Interviewer: The target is the surface-adhesin protein E-like domain-containing protein from a Betaproteobacteria bacterium: MKKLCALALLLTVHGAQADWVALAEQNGATFYIDLQTVTGSGELRQVWEMMDMPQPDAEGVRSVRFQMEYDCKGKRSRGLEMLAFADSMSAGKELARLGEDPEGWEDIESGSLYDKRLRAACGK

The starting minibinder is: MNKKDLKAFLFIVKGLLGIELPEPALKALKDPDYREAFKKIFVKKWIENTGESEEMAEKKFDKLMKLLEQ

Structure prediction before any mutation:
Amino acid sequence: MKKLCALALLLTVHGAQADWVALAEQNGATFYIDLQTVTGSGELRQVWEMMDMPQPDAEGVRSVRFQMEYDCKGKRSRGLEMLAFADSMSAGKELARLGEDPEGWEDIESGSLYDKRLRAACGK
Amino acid sequence: MNKKDLKAFLFIVKGLLGIELPEPALKALKDPDYREAFKKIFVKKWIENTGESEEMAEKKFDKLMKLLEQ
Repeated sequence: MKKLCALALLLTVHGAQADWVALAEQNGATFYIDLQTVTGSGELRQVWEMMDMPQPDAEGVRSVRFQMEYDCKGKRSRGLEMLAFADSMSAGKELARLGEDPEGWEDIESGSLYDKRLRAACGK
Repeated sequence: MNKKDLKAFLFIVKGLLGIELPEPALKALKDPDYREAFKKIFVKKWIENTGESEEMAEKKFDKLMKLLEQ
């Protein structure tokens, strides 16, 4: 069944704590946003998000943390940075570090998953 | 091929669609019949998992093909 994740008690996690909020679950992957990382001015917001996959892929990647930039008025998004990790929830060895999406801004359609992510980052 | 941009998009495809494309599958996409069959699967899954229009899903497929040709 797809519900019930084991409750993990983080008894020793102090210092810089991420506040990962689950936004969606797709094909066993869970998508998170860290609202404590929202920054920006004017119409632009930057935020860190994460994909946590149920199993490592062929290259050993279990989770991916990525920074998105949202144009809150123009309803567009682009990727700024992506980091791939060997363990769940951005833990373990960093396996890859990728830069900005060279195609730049992509439009966001109302009602889509991307619209939900934009609303979270923009406070709407 | 531009390994950085393709690799980043393939992570998105795996996370959103549950589709992993190892090298043999990427090579098979050079065959027009395989490409067309895969496009139908990709577009359907993209719509189902993102709620985007068919037009946008086809644009994302075209992005994948463009990245493979680089």

Designer: Every structure and binding outcome here is a computer prediction, with nothing measured.

Interviewer: The first mutant puts methionine in place of binder Asn49, which hydrogen-bonds to target Gln26 and Asn27, and arginine in place of Lys63, which pairs with target Asp101. Does predicted binding match, exceed or fall short of the starting design's?

Designer: It falls far short, so the start remains our reference, the best design so far and the one each mutant is made from. The mutant cannot be placed reliably on the target, and neither change can be singled out.

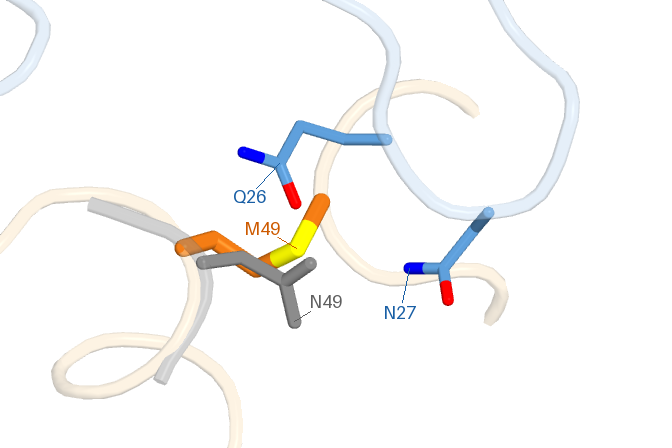
Methionine in place of binder Asn49 near target Gln26 and Asn27, with the old side chain gray, the new one orange and target residues blue. In every panel, a dashed line is a polar contact in that particular model; some don't hold up in repeat predictions, and the text doesn't count them.

Interviewer: Binder Asp5 grazes target Pro102, and Gly15 lightly touches target Ala29, Phe31 and Met51. Does tyrosine in place of each weaken or strengthen binding?

Designer: It greatly weakens predicted binding, leaving no dependable arrangement. Two bulky rings may crowd the first helix's side of the interface.

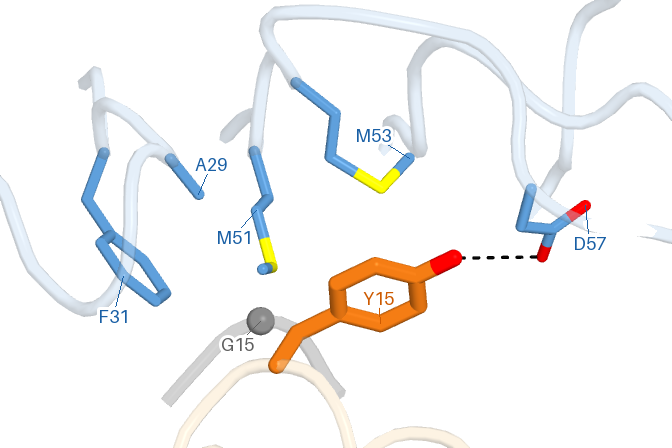
Tyrosine in place of binder Gly15, near target Ala29, Phe31 and Met51.

Interviewer: Binder Lys7 and Lys63 form salt bridges with target Glu59 and Asp101, respectively. Is binding worse with glutamate in place of Lys7 and glutamine in place of Lys63?

Designer: Yes, it is predicted to be far worse. The new contacts are uncertain, but reversing one positive charge and removing another probably suits these acidic partners poorly.

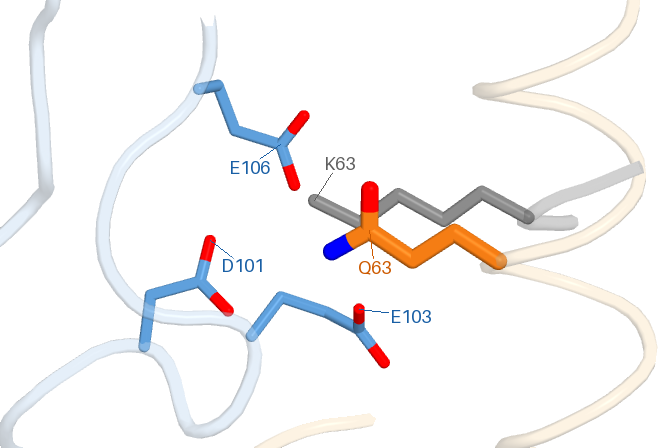
Glutamine in place of binder Lys63, near target Asp101, Glu103 and Glu106.

Interviewer: Is binding gained or reduced with leucine in place of binder Lys14, which rests against target Met53, and phenylalanine in place of Glu20, a loop residue skimming target Ala58?

Designer: Sharply reduced, in the prediction. Both swap a charge for a hydrophobic group, but there is no trustworthy complex to explain the loss.

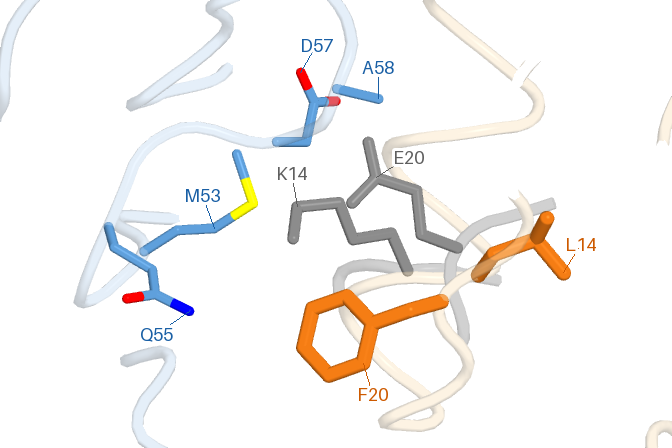
Leucine and phenylalanine in place of binder Lys14 and Glu20, near target Met53, Asp57 and Ala58.

Interviewer: Binder Glu52 touches target Tyr114, and both it and binder Met56 lie by target Glu109. With aspartate in place of Glu52 and valine in place of Met56, does binding match, exceed or fall short of the reference's?

Designer: It is predicted to fall far short. The binder's placement is unresolved, though the shorter side chains might fail to reach their partners.

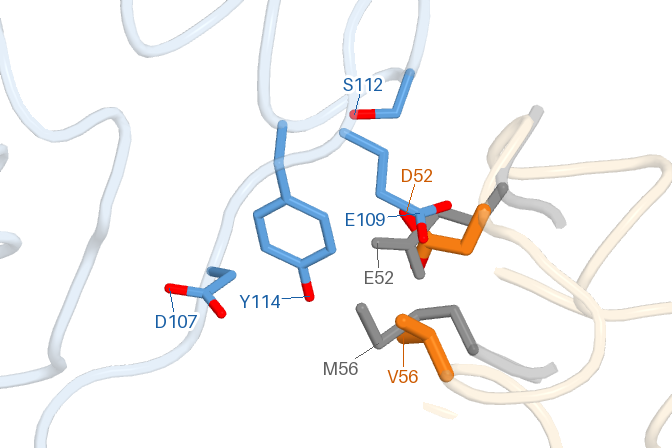
Aspartate and valine in place of binder Glu52 and Met56, near target Glu109 and Tyr114.

Interviewer: Next come serine in place of binder Asp5, by target Pro102, and tyrosine in place of Ala8, which just reaches target Met82 and Leu98. Do they weaken or strengthen binding?

Designer: They weaken it, as modelled. Tyrosine may be too large here, but no reliable structure emerges, and serine could contribute.

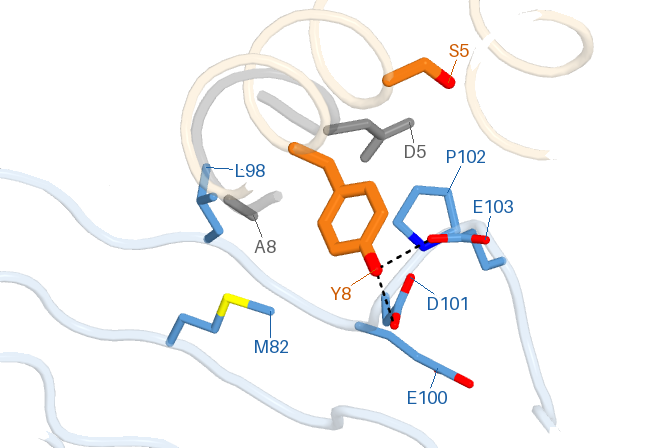
Serine and tyrosine in place of binder Asp5 and Ala8, near target Met82, Leu98 and Pro102.

Interviewer: Take histidine in place of binder Asn49, the partner of target Gln26 and Asn27, and glutamate in place of Lys63, the partner of target Asp101. Is this mutant worse than the reference?

Designer: Yes, computed binding is far worse. Its contacts are unclear, but glutamate would plausibly be repelled by target Asp101 and Glu103.

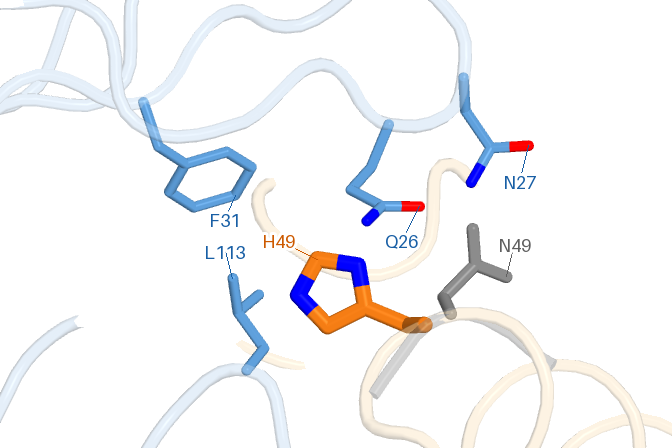
Histidine in place of binder Asn49 near target Gln26 and Asn27, with the mutant laid onto the earlier design's pose.

Interviewer: Is binding gained or reduced with leucine in place of binder Glu20, beside target Ala58, and arginine in place of Lys63, which meets target Asp101 and Glu103?

Designer: Predicted binding is reduced, with no well-defined complex. Keeping the charge at position 63 doesn't protect this pair, though either change could be responsible.

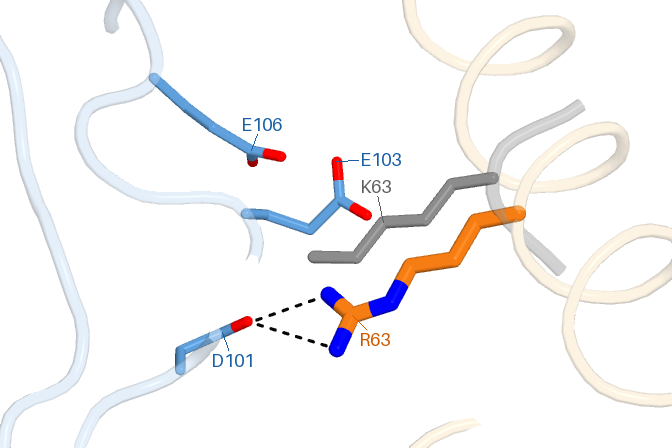
Arginine in place of binder Lys63, near target Asp101, Glu103 and Glu106.

Interviewer: Binder Phe9 has no consistent target contact, while Thr50 touches target Tyr114 and shares a backbone hydrogen bond with target Leu113. With tyrosine in place of Phe9 and isoleucine in place of Thr50, does binding match, exceed or fall short of the reference's?

Designer: It exceeds it in the prediction, and both changes enter the reference. Ile50 keeps threonine's contacts, and Tyr9 still has no steady partner. Binder Glu52 now leans on target Glu109 and Ser112, and target Asn27 hydrogen-bonds to the backbone of binder Gly15 instead of to Asn49. The more hydrophobic isoleucine may suit the target's Tyr114 ring, but the credit cannot be divided.

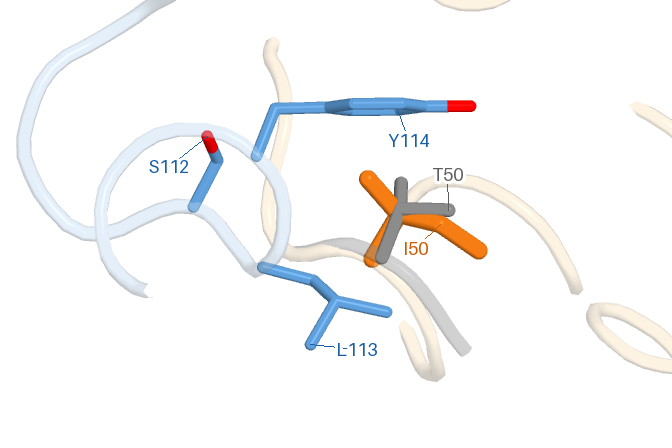
Isoleucine in place of binder Thr50, near target Ser112, Leu113 and Tyr114.

Interviewer: Binder Met1 makes no lasting contact with the target. Does tryptophan in its place weaken or strengthen binding?

Designer: It strengthens predicted binding and is carried forward. Trp1 lies against target Leu98, Glu100, Asp101 and Pro102, and hydrogen-bonds to the backbone of Gly99 and Glu100. Binder Asp5 also gains contact with target Ala96 and Arg97. A broad ring with a hydrogen-bond donor probably anchors the chain's tip on this loop.

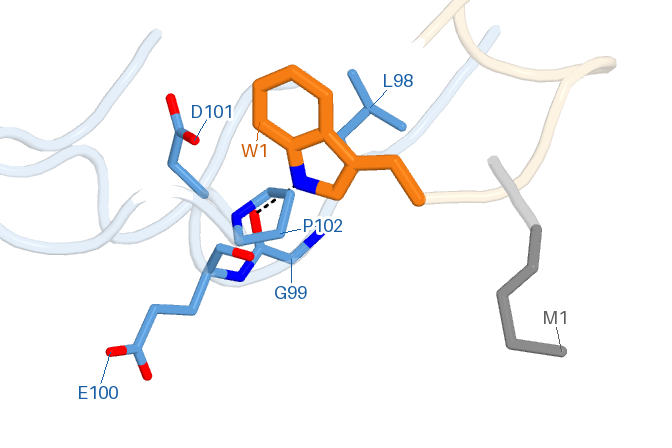
Tryptophan in place of binder Met1 near target Leu98 through Pro102, with the old binder laid onto the new pose.

Interviewer: The backbone of binder Gly15 now bonds to target Asn27. Is binding worse with phenylalanine in place of Gly15?

Designer: Yes, far worse by prediction. The ring reaches target Met51, Met53 and Val64, but binder Trp1 loses its hydrogen bonds and its contact with target Leu98. Bulk here probably shifts the first helix, which would also fit the earlier mutant with tyrosine at this position.

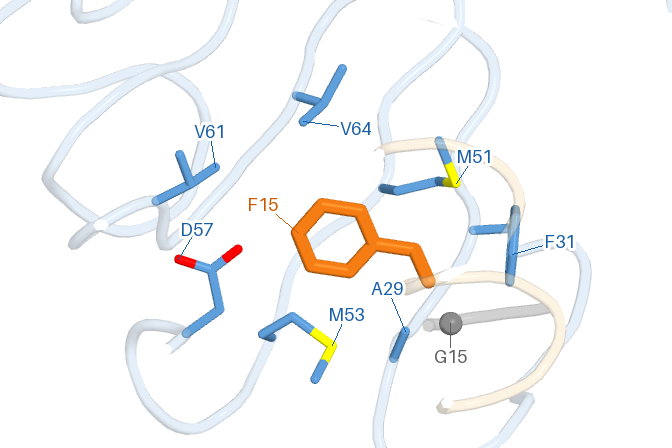
Phenylalanine in place of binder Gly15, near target Met51, Met53 and Val64.

Interviewer: Is binding gained or reduced with lysine in place of binder Trp1, which covers target Leu98 through Pro102, and serine in place of Ala8, which touches target Met82?

Designer: Computed binding is greatly reduced. Ser8 keeps that contact, but Lys1 finds no stable partner, and binder Asp5 leaves target Ala96 through Leu98. Losing the ring is a plausible cause, though this pair doesn't isolate it.

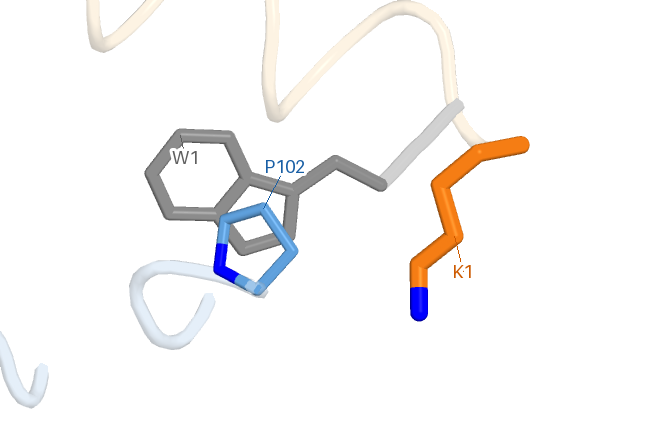
Lysine in place of binder Trp1 near target Pro102, with the old binder laid onto the new pose.

Interviewer: Binder Lys66, in the fourth helix, only brushes target Glu103. Does arginine in its place weaken or strengthen binding?

Designer: It strengthens modelled binding and joins the reference. Arg66 forms a salt bridge with that glutamate, probably helped by its longer reach and broader charged group. Binder Asn49 also regains its bond to target Asn27, and binder Glu52 bonds to the backbone of target Glu109.

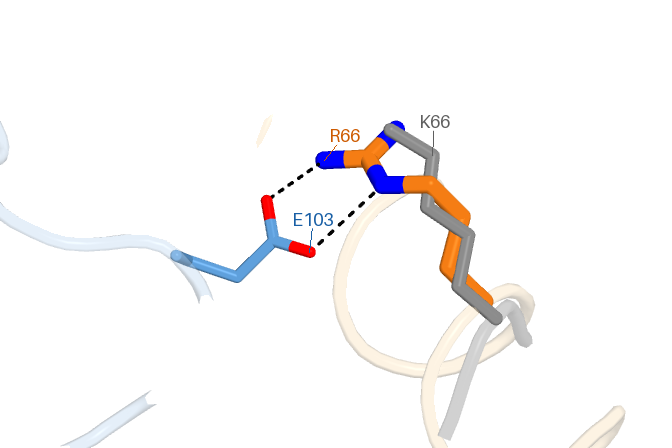
Arginine in place of binder Lys66, near target Glu103.

Interviewer: Binder Phe11 nestles against target Met51, Met53, Asp57 and Val61 through Val64. Is binding worse with tryptophan in place of Phe11?

Designer: Yes, it is predicted to be worse. Trp11 hydrogen-bonds to target Asp57, but trades target Met51 and Met53 for Met82, Ala84 and Ala96, while binder Trp1 loses its hydrogen bonds. The larger ring seems to settle elsewhere and disturb the helix's tip.

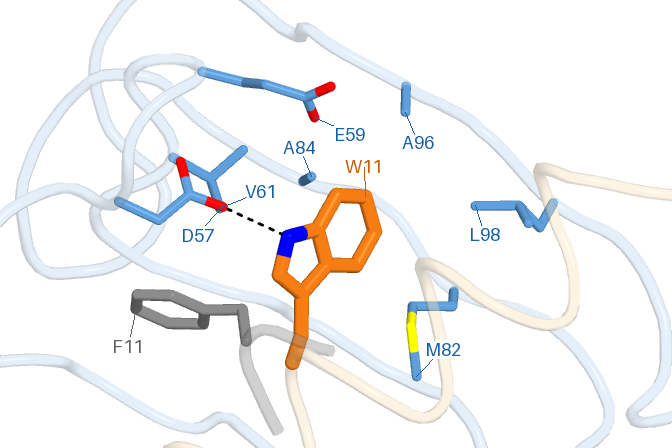
Tryptophan in place of binder Phe11, near target Asp57, Val61 and Met82.

Interviewer: Now methionine returns in place of binder Trp1, which lies along target Leu98 through Pro102. Does binding match, exceed or fall short of the reference's?

Designer: The prediction falls far short. Met1 has no persistent contact, and binder Asp5 again leaves target Ala96 through Leu98. This single change supports the idea that tryptophan holds this end of the binder down.

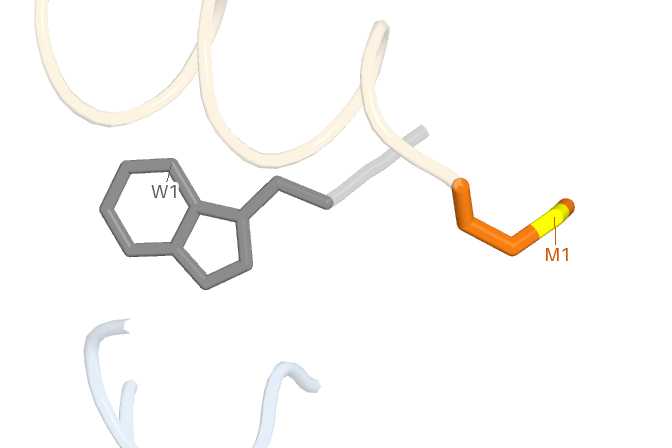
Methionine in place of binder Trp1, with the old binder laid onto the new pose.

Interviewer: Is binding gained or reduced with glutamate in place of binder Asn49, which hydrogen-bonds to target Asn27?

Designer: Neither; predicted binding is about the same, and the reference keeps asparagine. Glu49 only skims target Gln26 and Asn27, so that hydrogen bond appears dispensable. The earlier losses with methionine or histidine here may reflect those particular side chains or the accompanying changes at binder Lys63.

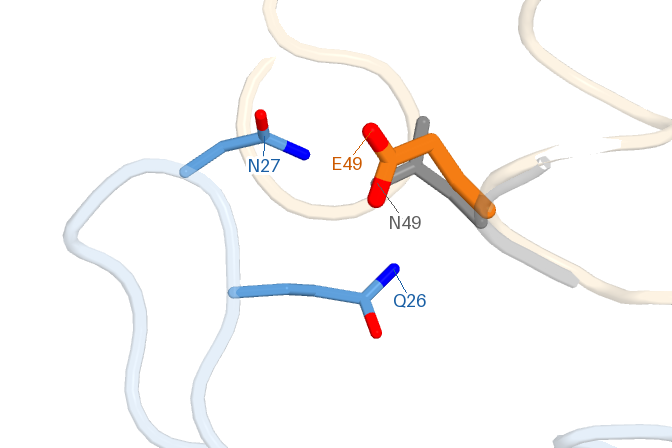
Glutamate in place of binder Asn49, near target Gln26 and Asn27.

Interviewer: Binder Ala8 sits against target Met82. Does methionine in place of Ala8 weaken or strengthen binding?

Designer: It weakens computed binding. Met8 spreads over target Met82, Leu83, Ala84, Ala96 and Leu98, but binder Asp5 loses target Ala96 and Arg97, and binder Lys7 loses target Val61. The extra bulk probably displaces its neighbours, as tyrosine here may also do.

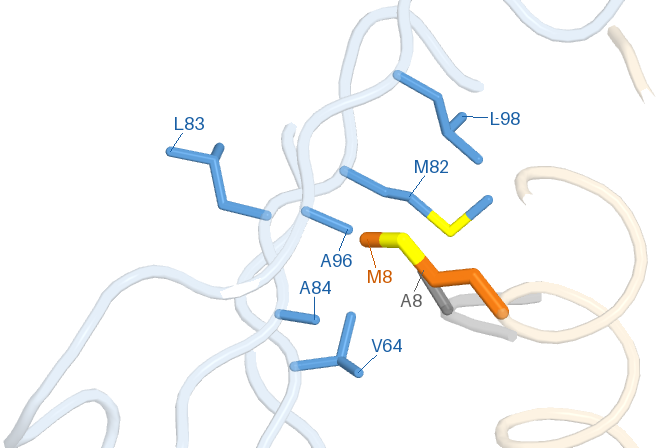
Methionine in place of binder Ala8, near target Met82, Ala84, Ala96 and Leu98.

Interviewer: Binder Lys60 forms a salt bridge with target Glu106. Is the mutant with alanine in its place worse than the reference?

Designer: Yes, its predicted binding is far worse. Ala60 has no regular target contact, and binder Glu52 loses its bond to the backbone of target Glu109. The salt bridge likely helps secure the fourth helix and the loop before it.

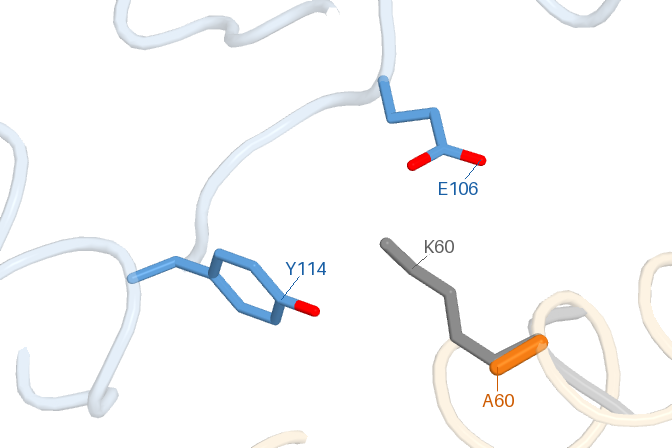
Alanine in place of binder Lys60, with target Glu106 and Tyr114.

Interviewer: Binder Leu16 touches target Phe31, and its backbone bonds to target Gln26 and Asn27. Is binding gained or reduced with glutamine in place of Leu16?

Designer: Neither; it is essentially unchanged in the prediction, so leucine stays. Gln16 keeps target Phe31 and Asn27 and adds a hydrogen bond to target Tyr114. Binder Lys14 gains a salt bridge to target Asp57, while binder Lys7 loses its bridge to target Glu59. The gains and losses may cancel.

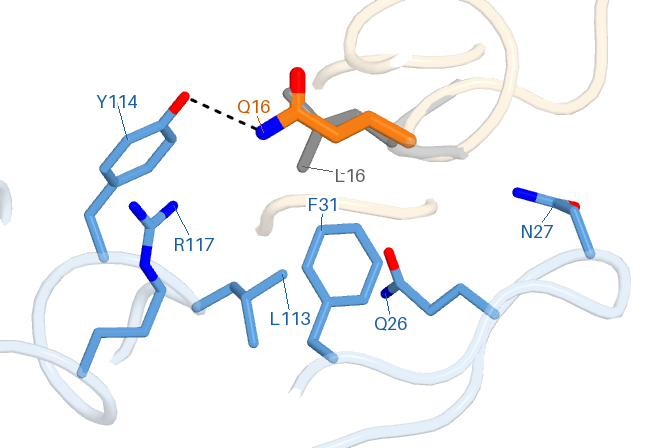
Glutamine in place of binder Leu16, near target Asn27, Phe31 and Tyr114.

Interviewer: Which design is best overall?

Designer: The one with tryptophan in place of Met1, tyrosine in place of Phe9, isoleucine in place of Thr50 and arginine in place of Lys66. It is predicted to bind far better than the start, with a confidently modelled interface. Its sequence is: WNKKDLKAYLFIVKGLLGIELPEPALKALKDPDYREAFKKIFVKKWIENIGESEEMAEKKFDKLMRLLEQ

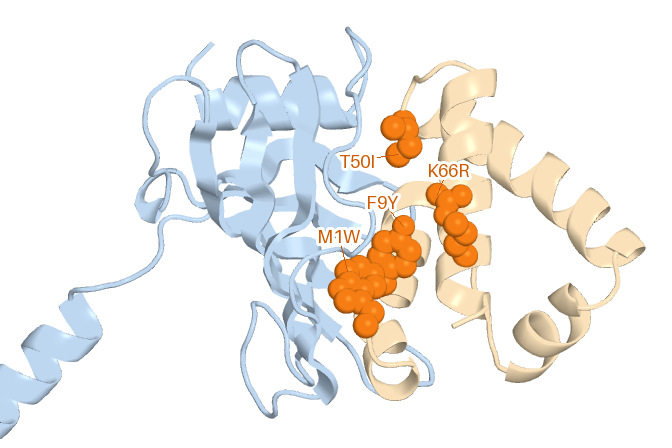
The final complex, with the target pale blue, the binder pale orange and side chains that differ from the start as orange spheres.

Interviewer: What does this target want from a binder?

Designer: The predictions favor a first helix seated closely on the target's hydrophobic strands. That means tryptophan at binder position 1 against target Leu98 through Pro102, phenylalanine at 11 against target Met51, Met53 and Val64, and small residues at 8 and 15.

They also favor positive side chains at binder positions 60, 63 and 66, facing target Asp101, Glu103 and Glu106. Single changes support Lys60 and Arg66, while the case for Lys63 rests on its contacts and on paired changes. Binder Ile50 fits against target Leu113 and Tyr114, though its benefit is inseparable from that of binder Tyr9, which touches target Met82 in the final complex. Binder position 16 tolerates glutamine, and 49 tolerates glutamate.

The predictions argue against removing Trp1, stripping positive charge opposite the acidic loop, or adding bulk at binder positions 8, 11 and 15, where larger side chains gain local contacts at the expense of others along the helix.